# Mutations in a minibinder against a FAS1-like dehydratase domain

The target is a FAS1-like dehydratase domain-containing protein from Chloroflexota.

Target sequence: MANGSLITEELRKLIGVTLDTIVFKVEEGAIQRYGQAIGDPNPLYNDPDFARKTKYGRLIAPPGFTGWPVKVGRPTEKLFAFLVKAGAPPRILDGGIEFEFVEPIGAGDVLTATTKIAKVGERETRLGKTMFTTAEVTFVNQKGNVVLRSWATIIQF

Starting binder sequence: GRRFRVEYDPDAPPDEARFDVSLSDDDTGDVYEETIIIPKSDLDAEPGEEALVILNIPPENFGQPYVPQFLVRV

All structures and effects described here come from computation, and none is an experimental measurement.

(1) The binder variant p.Glu50Lys + p.Arg73Ser ranks about level with the baseline, the best design so far, and is not adopted. On the binder's fourth strand, Glu50 has no lasting target contact, whereas lysine hydrogen-bonds to the backbone of target Ile92 and rests on Leu93. On the fifth strand, serine gives up Arg73's faint contacts with target Arg91 and Phe157. The changes may cancel, or both may matter little.

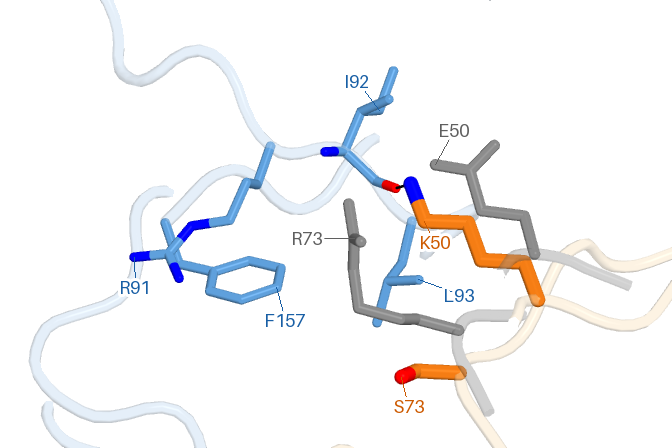
The p.Glu50Lys + p.Arg73Ser sites near target Arg91, Ile92, Leu93 and Phe157, with old side chains in gray, new ones in orange and target residues in blue. Each close-up shows one of several predicted models, with close polar atoms joined by dashes; only those that persist from model to model count as bonds in the text.

(2) Predicted affinity is far lower for p.Arg3Phe + p.Pro10Arg, which is discarded. No reliable binding pose emerges, so only the old contacts offer clues. Arg3, on the binder's first strand, forms salt bridges with target Glu98 and Glu100, which phenylalanine cannot do. The loop residue Pro10 sits against target Thr125, Phe132 and Ile155, a largely nonpolar patch that probably suits a long, charged arginine poorly.

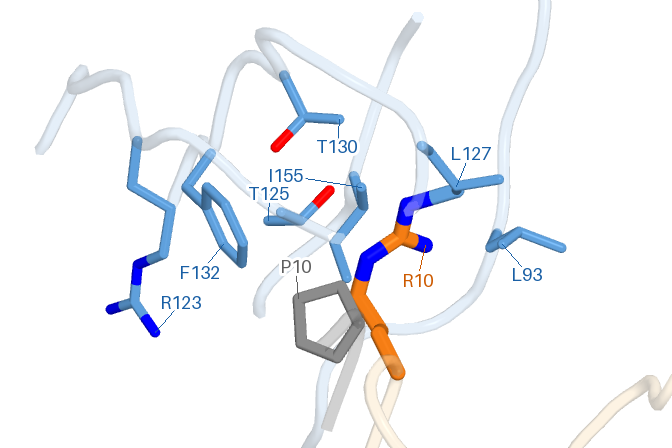
The p.Pro10Arg site with target Thr125, Phe132, Ile155 and their neighbors.

(3) With p.Tyr8Met + p.Pro14Arg, computed binding is essentially unchanged, and the baseline stays. Methionine preserves the first strand's backbone hydrogen bond to target Gly95 and still packs there, but lacks tyrosine's contact with Ile155. In the following loop, Arg14 puts a positive charge near target Arg126, which proline only grazes. Both apparent drawbacks seem tolerable.

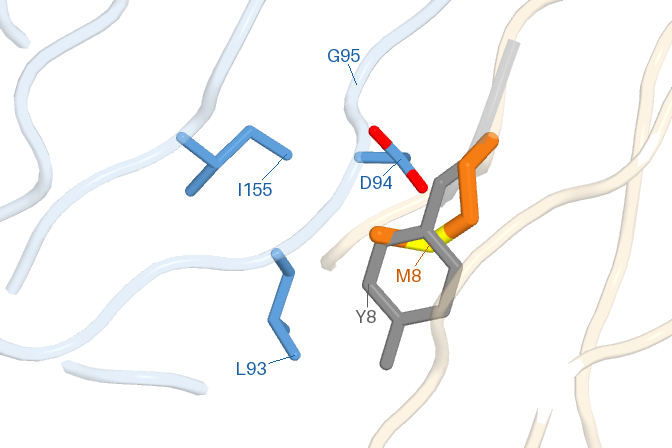
The p.Tyr8Met site beside target Leu93, Asp94, Gly95 and Ile155.

(4) The variant p.Gly1Met + p.Gln69Glu outperforms the baseline in silico and replaces it. Methionine gives the binder's N-terminus a side chain that lies against target Glu100. On the fifth strand, Glu69 keeps the backbone hydrogen bond to target Arg74 and adds a salt bridge to Lys71, so an acid plausibly suits these basic neighbors. Binder Pro65 also settles on target Asp40, while binder Arg3 loses its bridge to Glu98. Either mutation could supply the gain.

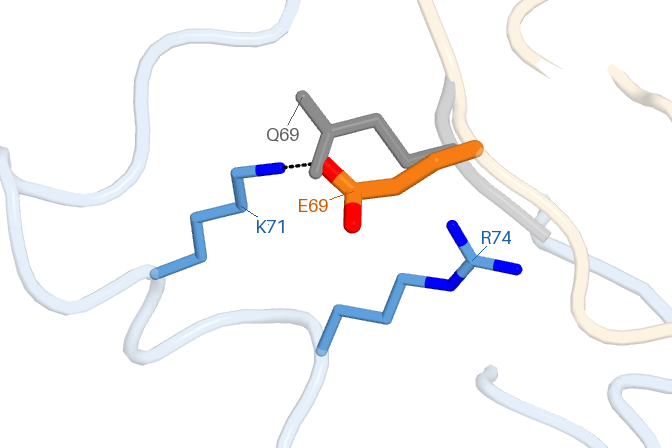
The p.Gln69Glu site with target Lys71 and Arg74.

(5) Computed binding falls steeply with p.Pro10His + p.Phe70Ile, and neither mutation is kept. Histidine trades proline's packing on target Thr125 and Phe132 for Leu93, adding hydrogen bonds to the Asp94 backbone and to Arg126. On the fifth strand, Phe70 covers target Asp94 and Gly96, but isoleucine only brushes the surface. Binder Tyr8 also loses its packing, and binder Asp11 its salt bridge to target Arg123. The new contacts apparently cannot offset these losses.

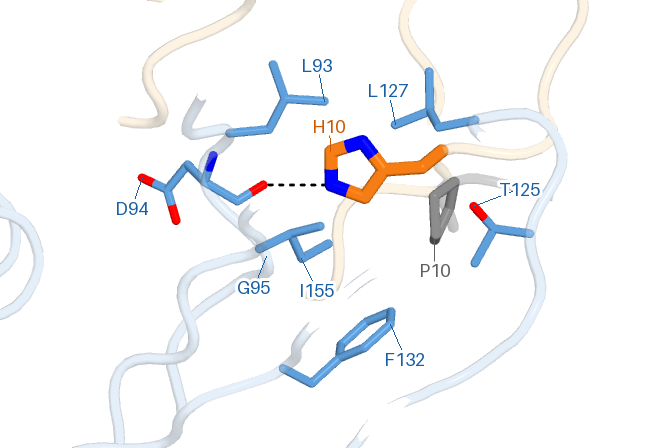
The p.Pro10His site among target Leu93, Asp94, Thr125, Phe132 and Ile155.

(6) The pair p.Gln64Leu + p.Phe70Lys also ranks far worse and is dropped. The binder's loop residue Gln64 hydrogen-bonds to target Tyr45 and packs against Tyr45 and Pro63, whereas leucine finds no stable partner. Lys70 scarcely reaches target Asp94 despite their opposite charges, and binder Glu69 loses its bond to target Arg74. Glycine leaves the target backbone exposed at position 96, and a flat ring probably covers it better than a flexible chain.

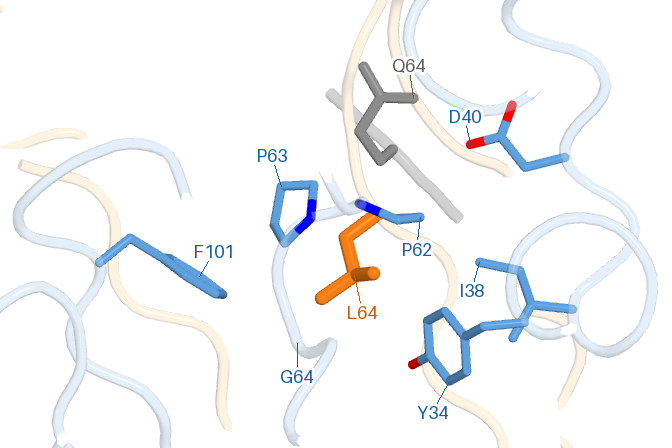
The p.Gln64Leu site near target Asp40, Pro62, Pro63 and Gly64.

(7) Predicted affinity is lower for p.Glu69Lys + p.Phe70Tyr, so the baseline stands. The charge reversal removes the binder's links to target Lys71 and Arg74, and the new lysine lies on Ile38 instead. Tyr70 keeps a ring over target Gly96, packs on Arg74 and Ile97, and hydrogen-bonds to Asp94 and the Gly96 backbone. However, the binder shifts, and its Tyr8 and Gln64 lose packing. The cost could come from the charge, the added hydroxyl or both.

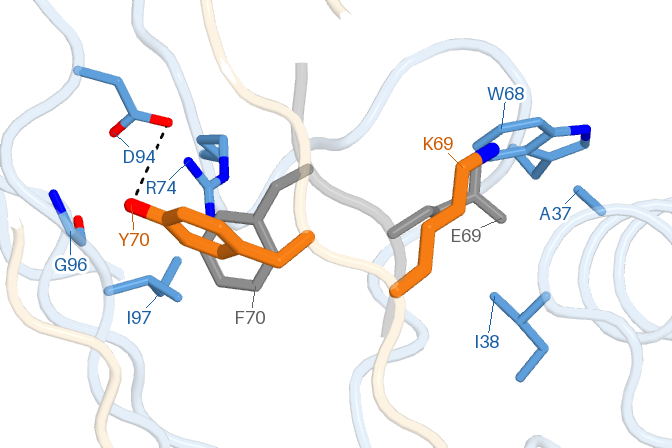
The p.Glu69Lys + p.Phe70Tyr sites with target Ile38, Arg74, Asp94 and Gly96, showing the old binder laid onto the new pose.

(8) Computed binding goes up with p.Arg2Asn + p.Gln64Gly, which becomes the baseline. On the first strand, Asn2 retains the backbone hydrogen bond to target Phe101 but not arginine's packing. Gly64 abandons target Tyr45 and Pro63 and merely skims Asp40, and binder Met1 leaves target Glu100. These losses do not explain the gain. Binder Arg3 does recover its salt bridge to target Glu98, and glycine may let the loop adopt an easier conformation.

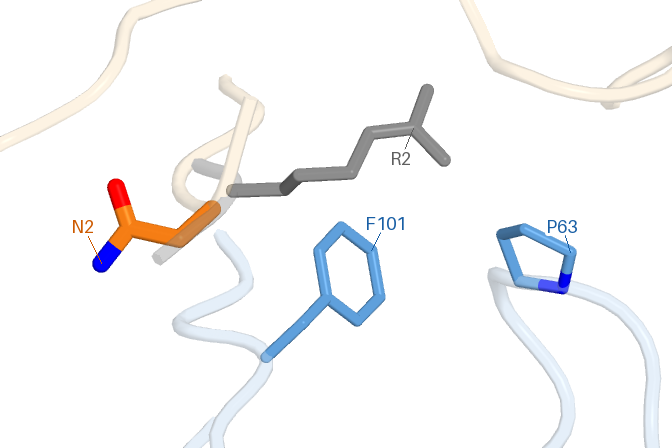
The p.Arg2Asn site beside target Pro63 and Phe101.

(9) The variant p.Asn2Glu + p.Pro65Arg underperforms severely in silico and is set aside. It cannot be placed on the target with confidence. Glutamate brings a negative charge to a strand that runs beside target Glu98 and Glu100, while arginine replaces a rigid loop proline resting on Asp40. Repulsion or a looser loop could contribute, but no new contacts are available to test either idea.

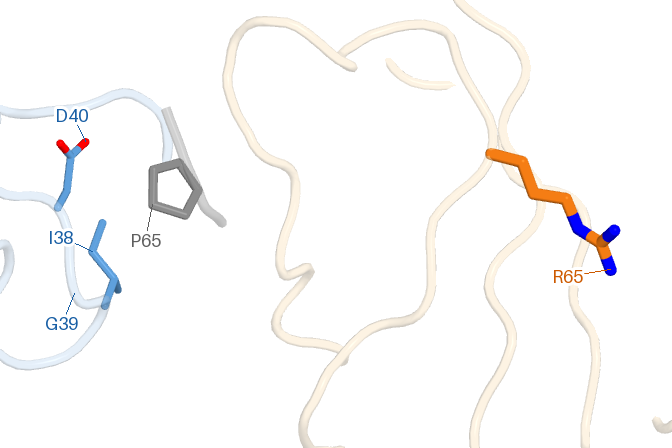
The p.Pro65Arg site near target Ile38, Gly39 and Asp40, with the variant laid onto the earlier design's pose.

(10) With p.Asn2Ser + p.Glu69Pro, predicted affinity is much lower, and the baseline is retained. Ser2 makes the same backbone bond to target Phe101 as asparagine. Pro69 still bonds to target Arg74 and now packs on Ile38, but the pose moves: binder Tyr8 leaves target Ile155, and binder Asp11 loses its bridge to Arg123. Proline lacks a backbone NH and may distort the fifth strand, although its effect is not isolated.

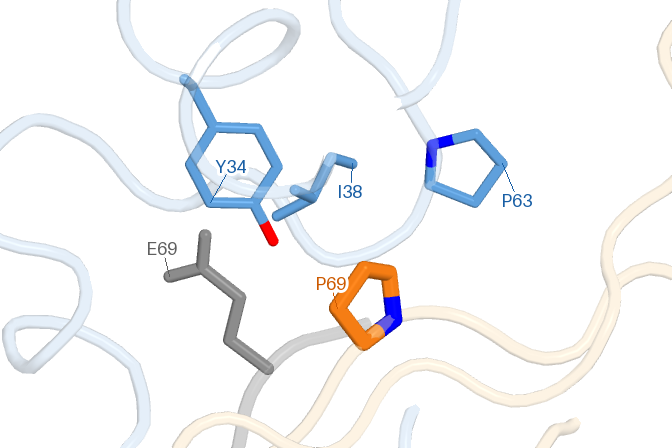
The p.Glu69Pro site with target Tyr34, Ile38 and Pro63, showing the old binder laid onto the new pose.

(11) The combination p.Glu7Ile + p.Leu71Tyr ranks far below the baseline and is not carried forward. Its pose is too uncertain to interpret. Glu7, on the first strand, has only marginal contact with target Gly95 and Gly96. Binder Leu71, by contrast, packs on target Ile92 and ties the fifth strand to Asp94 through its backbone. A bulkier tyrosine might crowd this pairing, though a contribution from isoleucine cannot be excluded.

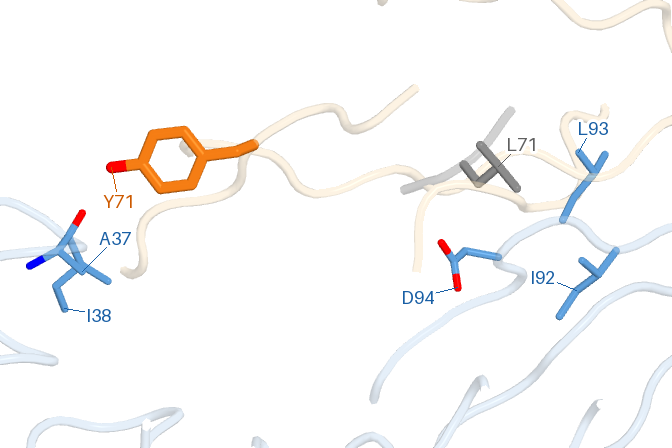
The p.Leu71Tyr site near target Ile92, Leu93 and Asp94, with the variant laid onto the earlier design's pose.

(12) Predicted affinity is higher for p.Pro65Tyr + p.Pro68Val, and both mutations enter the baseline. Where Pro65 meets only target Asp40, tyrosine spreads across Ile38, Gly39, Asp40 and Pro41, a helix end and loop that plausibly suit a broad ring. Val68 makes only light contact with target Arg74 and Ile97, but valine generally fits a strand better than proline. Binder Tyr66 takes over target Pro63 and Phe101 from binder Phe62, and binder Phe70 extends onto target Gly95.

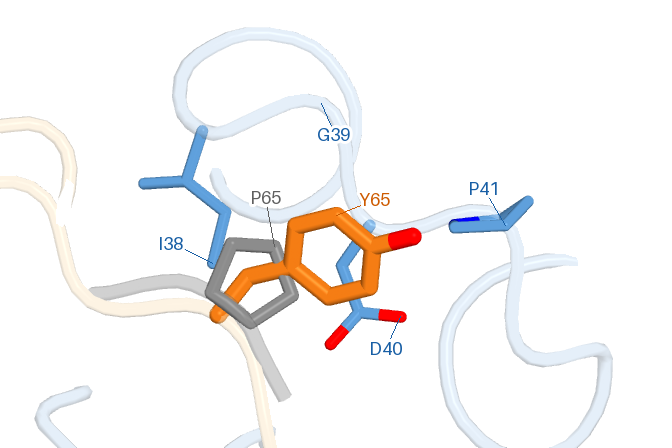
The p.Pro65Tyr site with target Ile38, Gly39, Asp40 and Pro41.

(13) Computed binding drops sharply with p.Phe4Tyr + p.Asp11Glu, which yields no dependable pose and is discarded. Phe4, on the first strand, pairs with the backbone of target Phe99 and packs against Phe99 and Phe101, where a hydroxyl may be hard to accommodate. The loop residue Asp11 bridges to target Arg123, rests on Thr125 and hydrogen-bonds to the Arg126 backbone, an arrangement that a longer acid could upset. At least one of these conservative mutations is poorly tolerated.

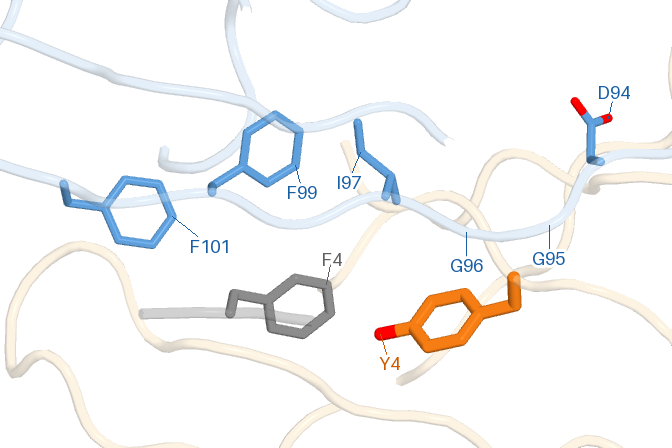
The p.Phe4Tyr site near target Ile97, Phe99 and Phe101, with the variant laid onto the earlier design's pose.

(14) The variant p.Asn2Glu + p.Tyr65Arg ranks worse and leaves the baseline in place. Glu2 keeps the backbone bond to target Phe101 and packs on it. Arg65 hydrogen-bonds to target Ile38, Gly39 and Asp40 but packs only on Asp40, suggesting that these bonds may not replace the ring's coverage. This sequence differs from variant 9 only by Val68, yet it has a defined pose, which hints that valine helps in its own right.

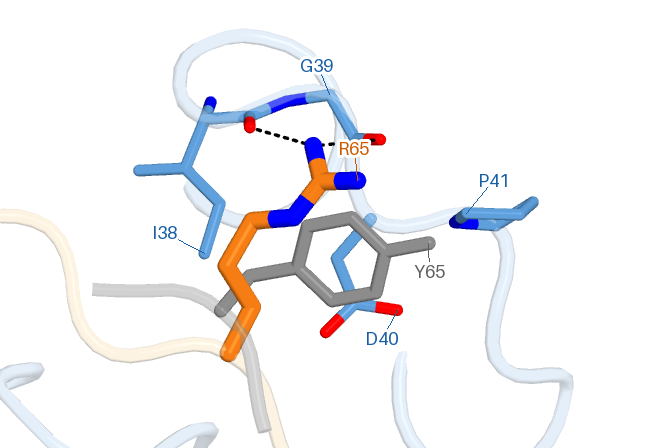
The p.Tyr65Arg site with target Ile38, Gly39, Asp40 and Pro41.

(15) With p.Tyr66Val + p.Phe70Leu, the binder underperforms by a wide margin in silico, and neither mutation is adopted. The loop residue Val66 keeps tyrosine's contact with target Pro63 but exchanges Phe101 for Phe99. Leu70 stays on target Asp94 while uncovering Gly95 and Gly96, and binder Tyr65 withdraws from target Gly39 and Pro41. Hydrophobic character alone seems insufficient to replace both rings.

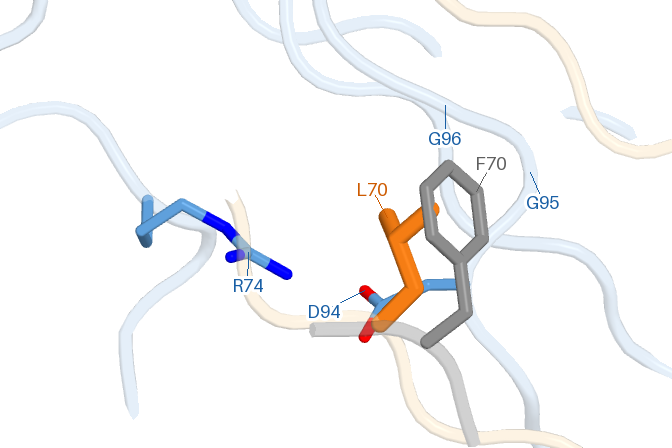
The p.Phe70Leu site with target Arg74, Asp94, Gly95 and Gly96.

(16) Computed binding goes down with p.Tyr65Arg + p.Glu69Phe, so the baseline is unchanged. Arg65 again swaps broad packing for hydrogen bonds, here to target Gly39 and Asp40. Phe69 maintains the backbone bond to target Arg74 and leans on Lys71, while binder Arg73 loses its packing on target Leu93 and Phe157. Arg65 is shared with variant 14, making the missing tyrosine a likely, though unproven, common cause.

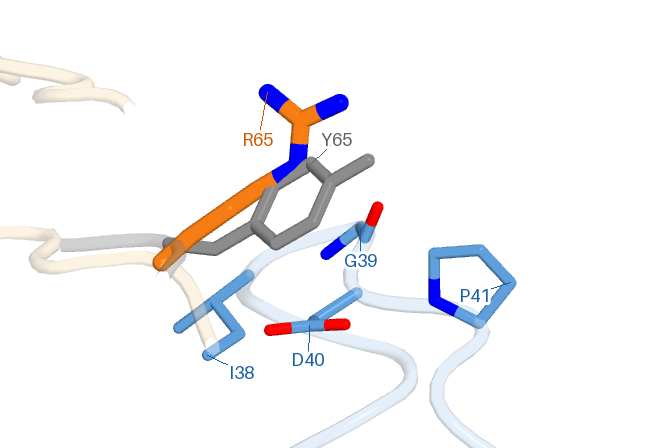
The p.Tyr65Arg site alongside target Ile38, Gly39, Asp40 and Pro41.

The best design overall is variant 12, which ranks far better than the start and has a confidently predicted interface. It carries p.Gly1Met + p.Arg2Asn + p.Gln64Gly + p.Pro65Tyr + p.Pro68Val + p.Gln69Glu.

Final binder sequence: MNRFRVEYDPDAPPDEARFDVSLSDDDTGDVYEETIIIPKSDLDAEPGEEALVILNIPPENFGGYYVVEFLVRV

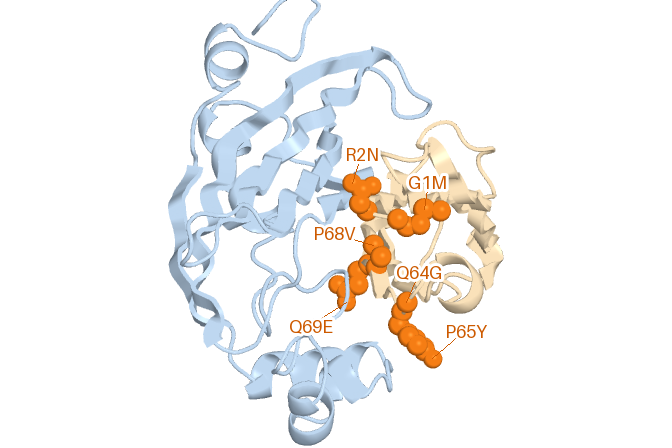
The whole final complex, with the target in pale blue, the binder in pale orange and side chains that differ from the start as orange spheres.

The predictions favor a binder that pairs backbone to backbone with the target's strand, from binder positions 2, 4, 6 and 8 to target Phe101, Phe99, Ile97 and Gly95, and from binder Leu71 to target Asp94. Along the first strand, they favor a positive side chain at position 3 for target Glu98 and Glu100, and phenylalanine at 4 for Phe99 and Phe101. The next loop appears to need a compact proline at 10 against target Phe132 and Ile155, and a short acid at 11 for Arg123.

Toward the binder's C-terminus, the preferred side chains are aromatic at 65 over target Ile38 to Pro41, at 66 against Pro63 and Phe101, and at 70, where phenylalanine covers Asp94 to Gly96. Glycine at 64, valine at 68 and glutamate at 69 accompany predicted gains, although Glu69's salt bridge to target Lys71 does not persist in the final model.

Because mutations come in pairs, the cautions are provisional. The predictions argue against replacing Phe70, especially with a nonaromatic residue, and against arginine at 65 or lysine, proline or phenylalanine at 69. They also disfavor enlarging the side chains at binder positions 4, 10, 11 and 71.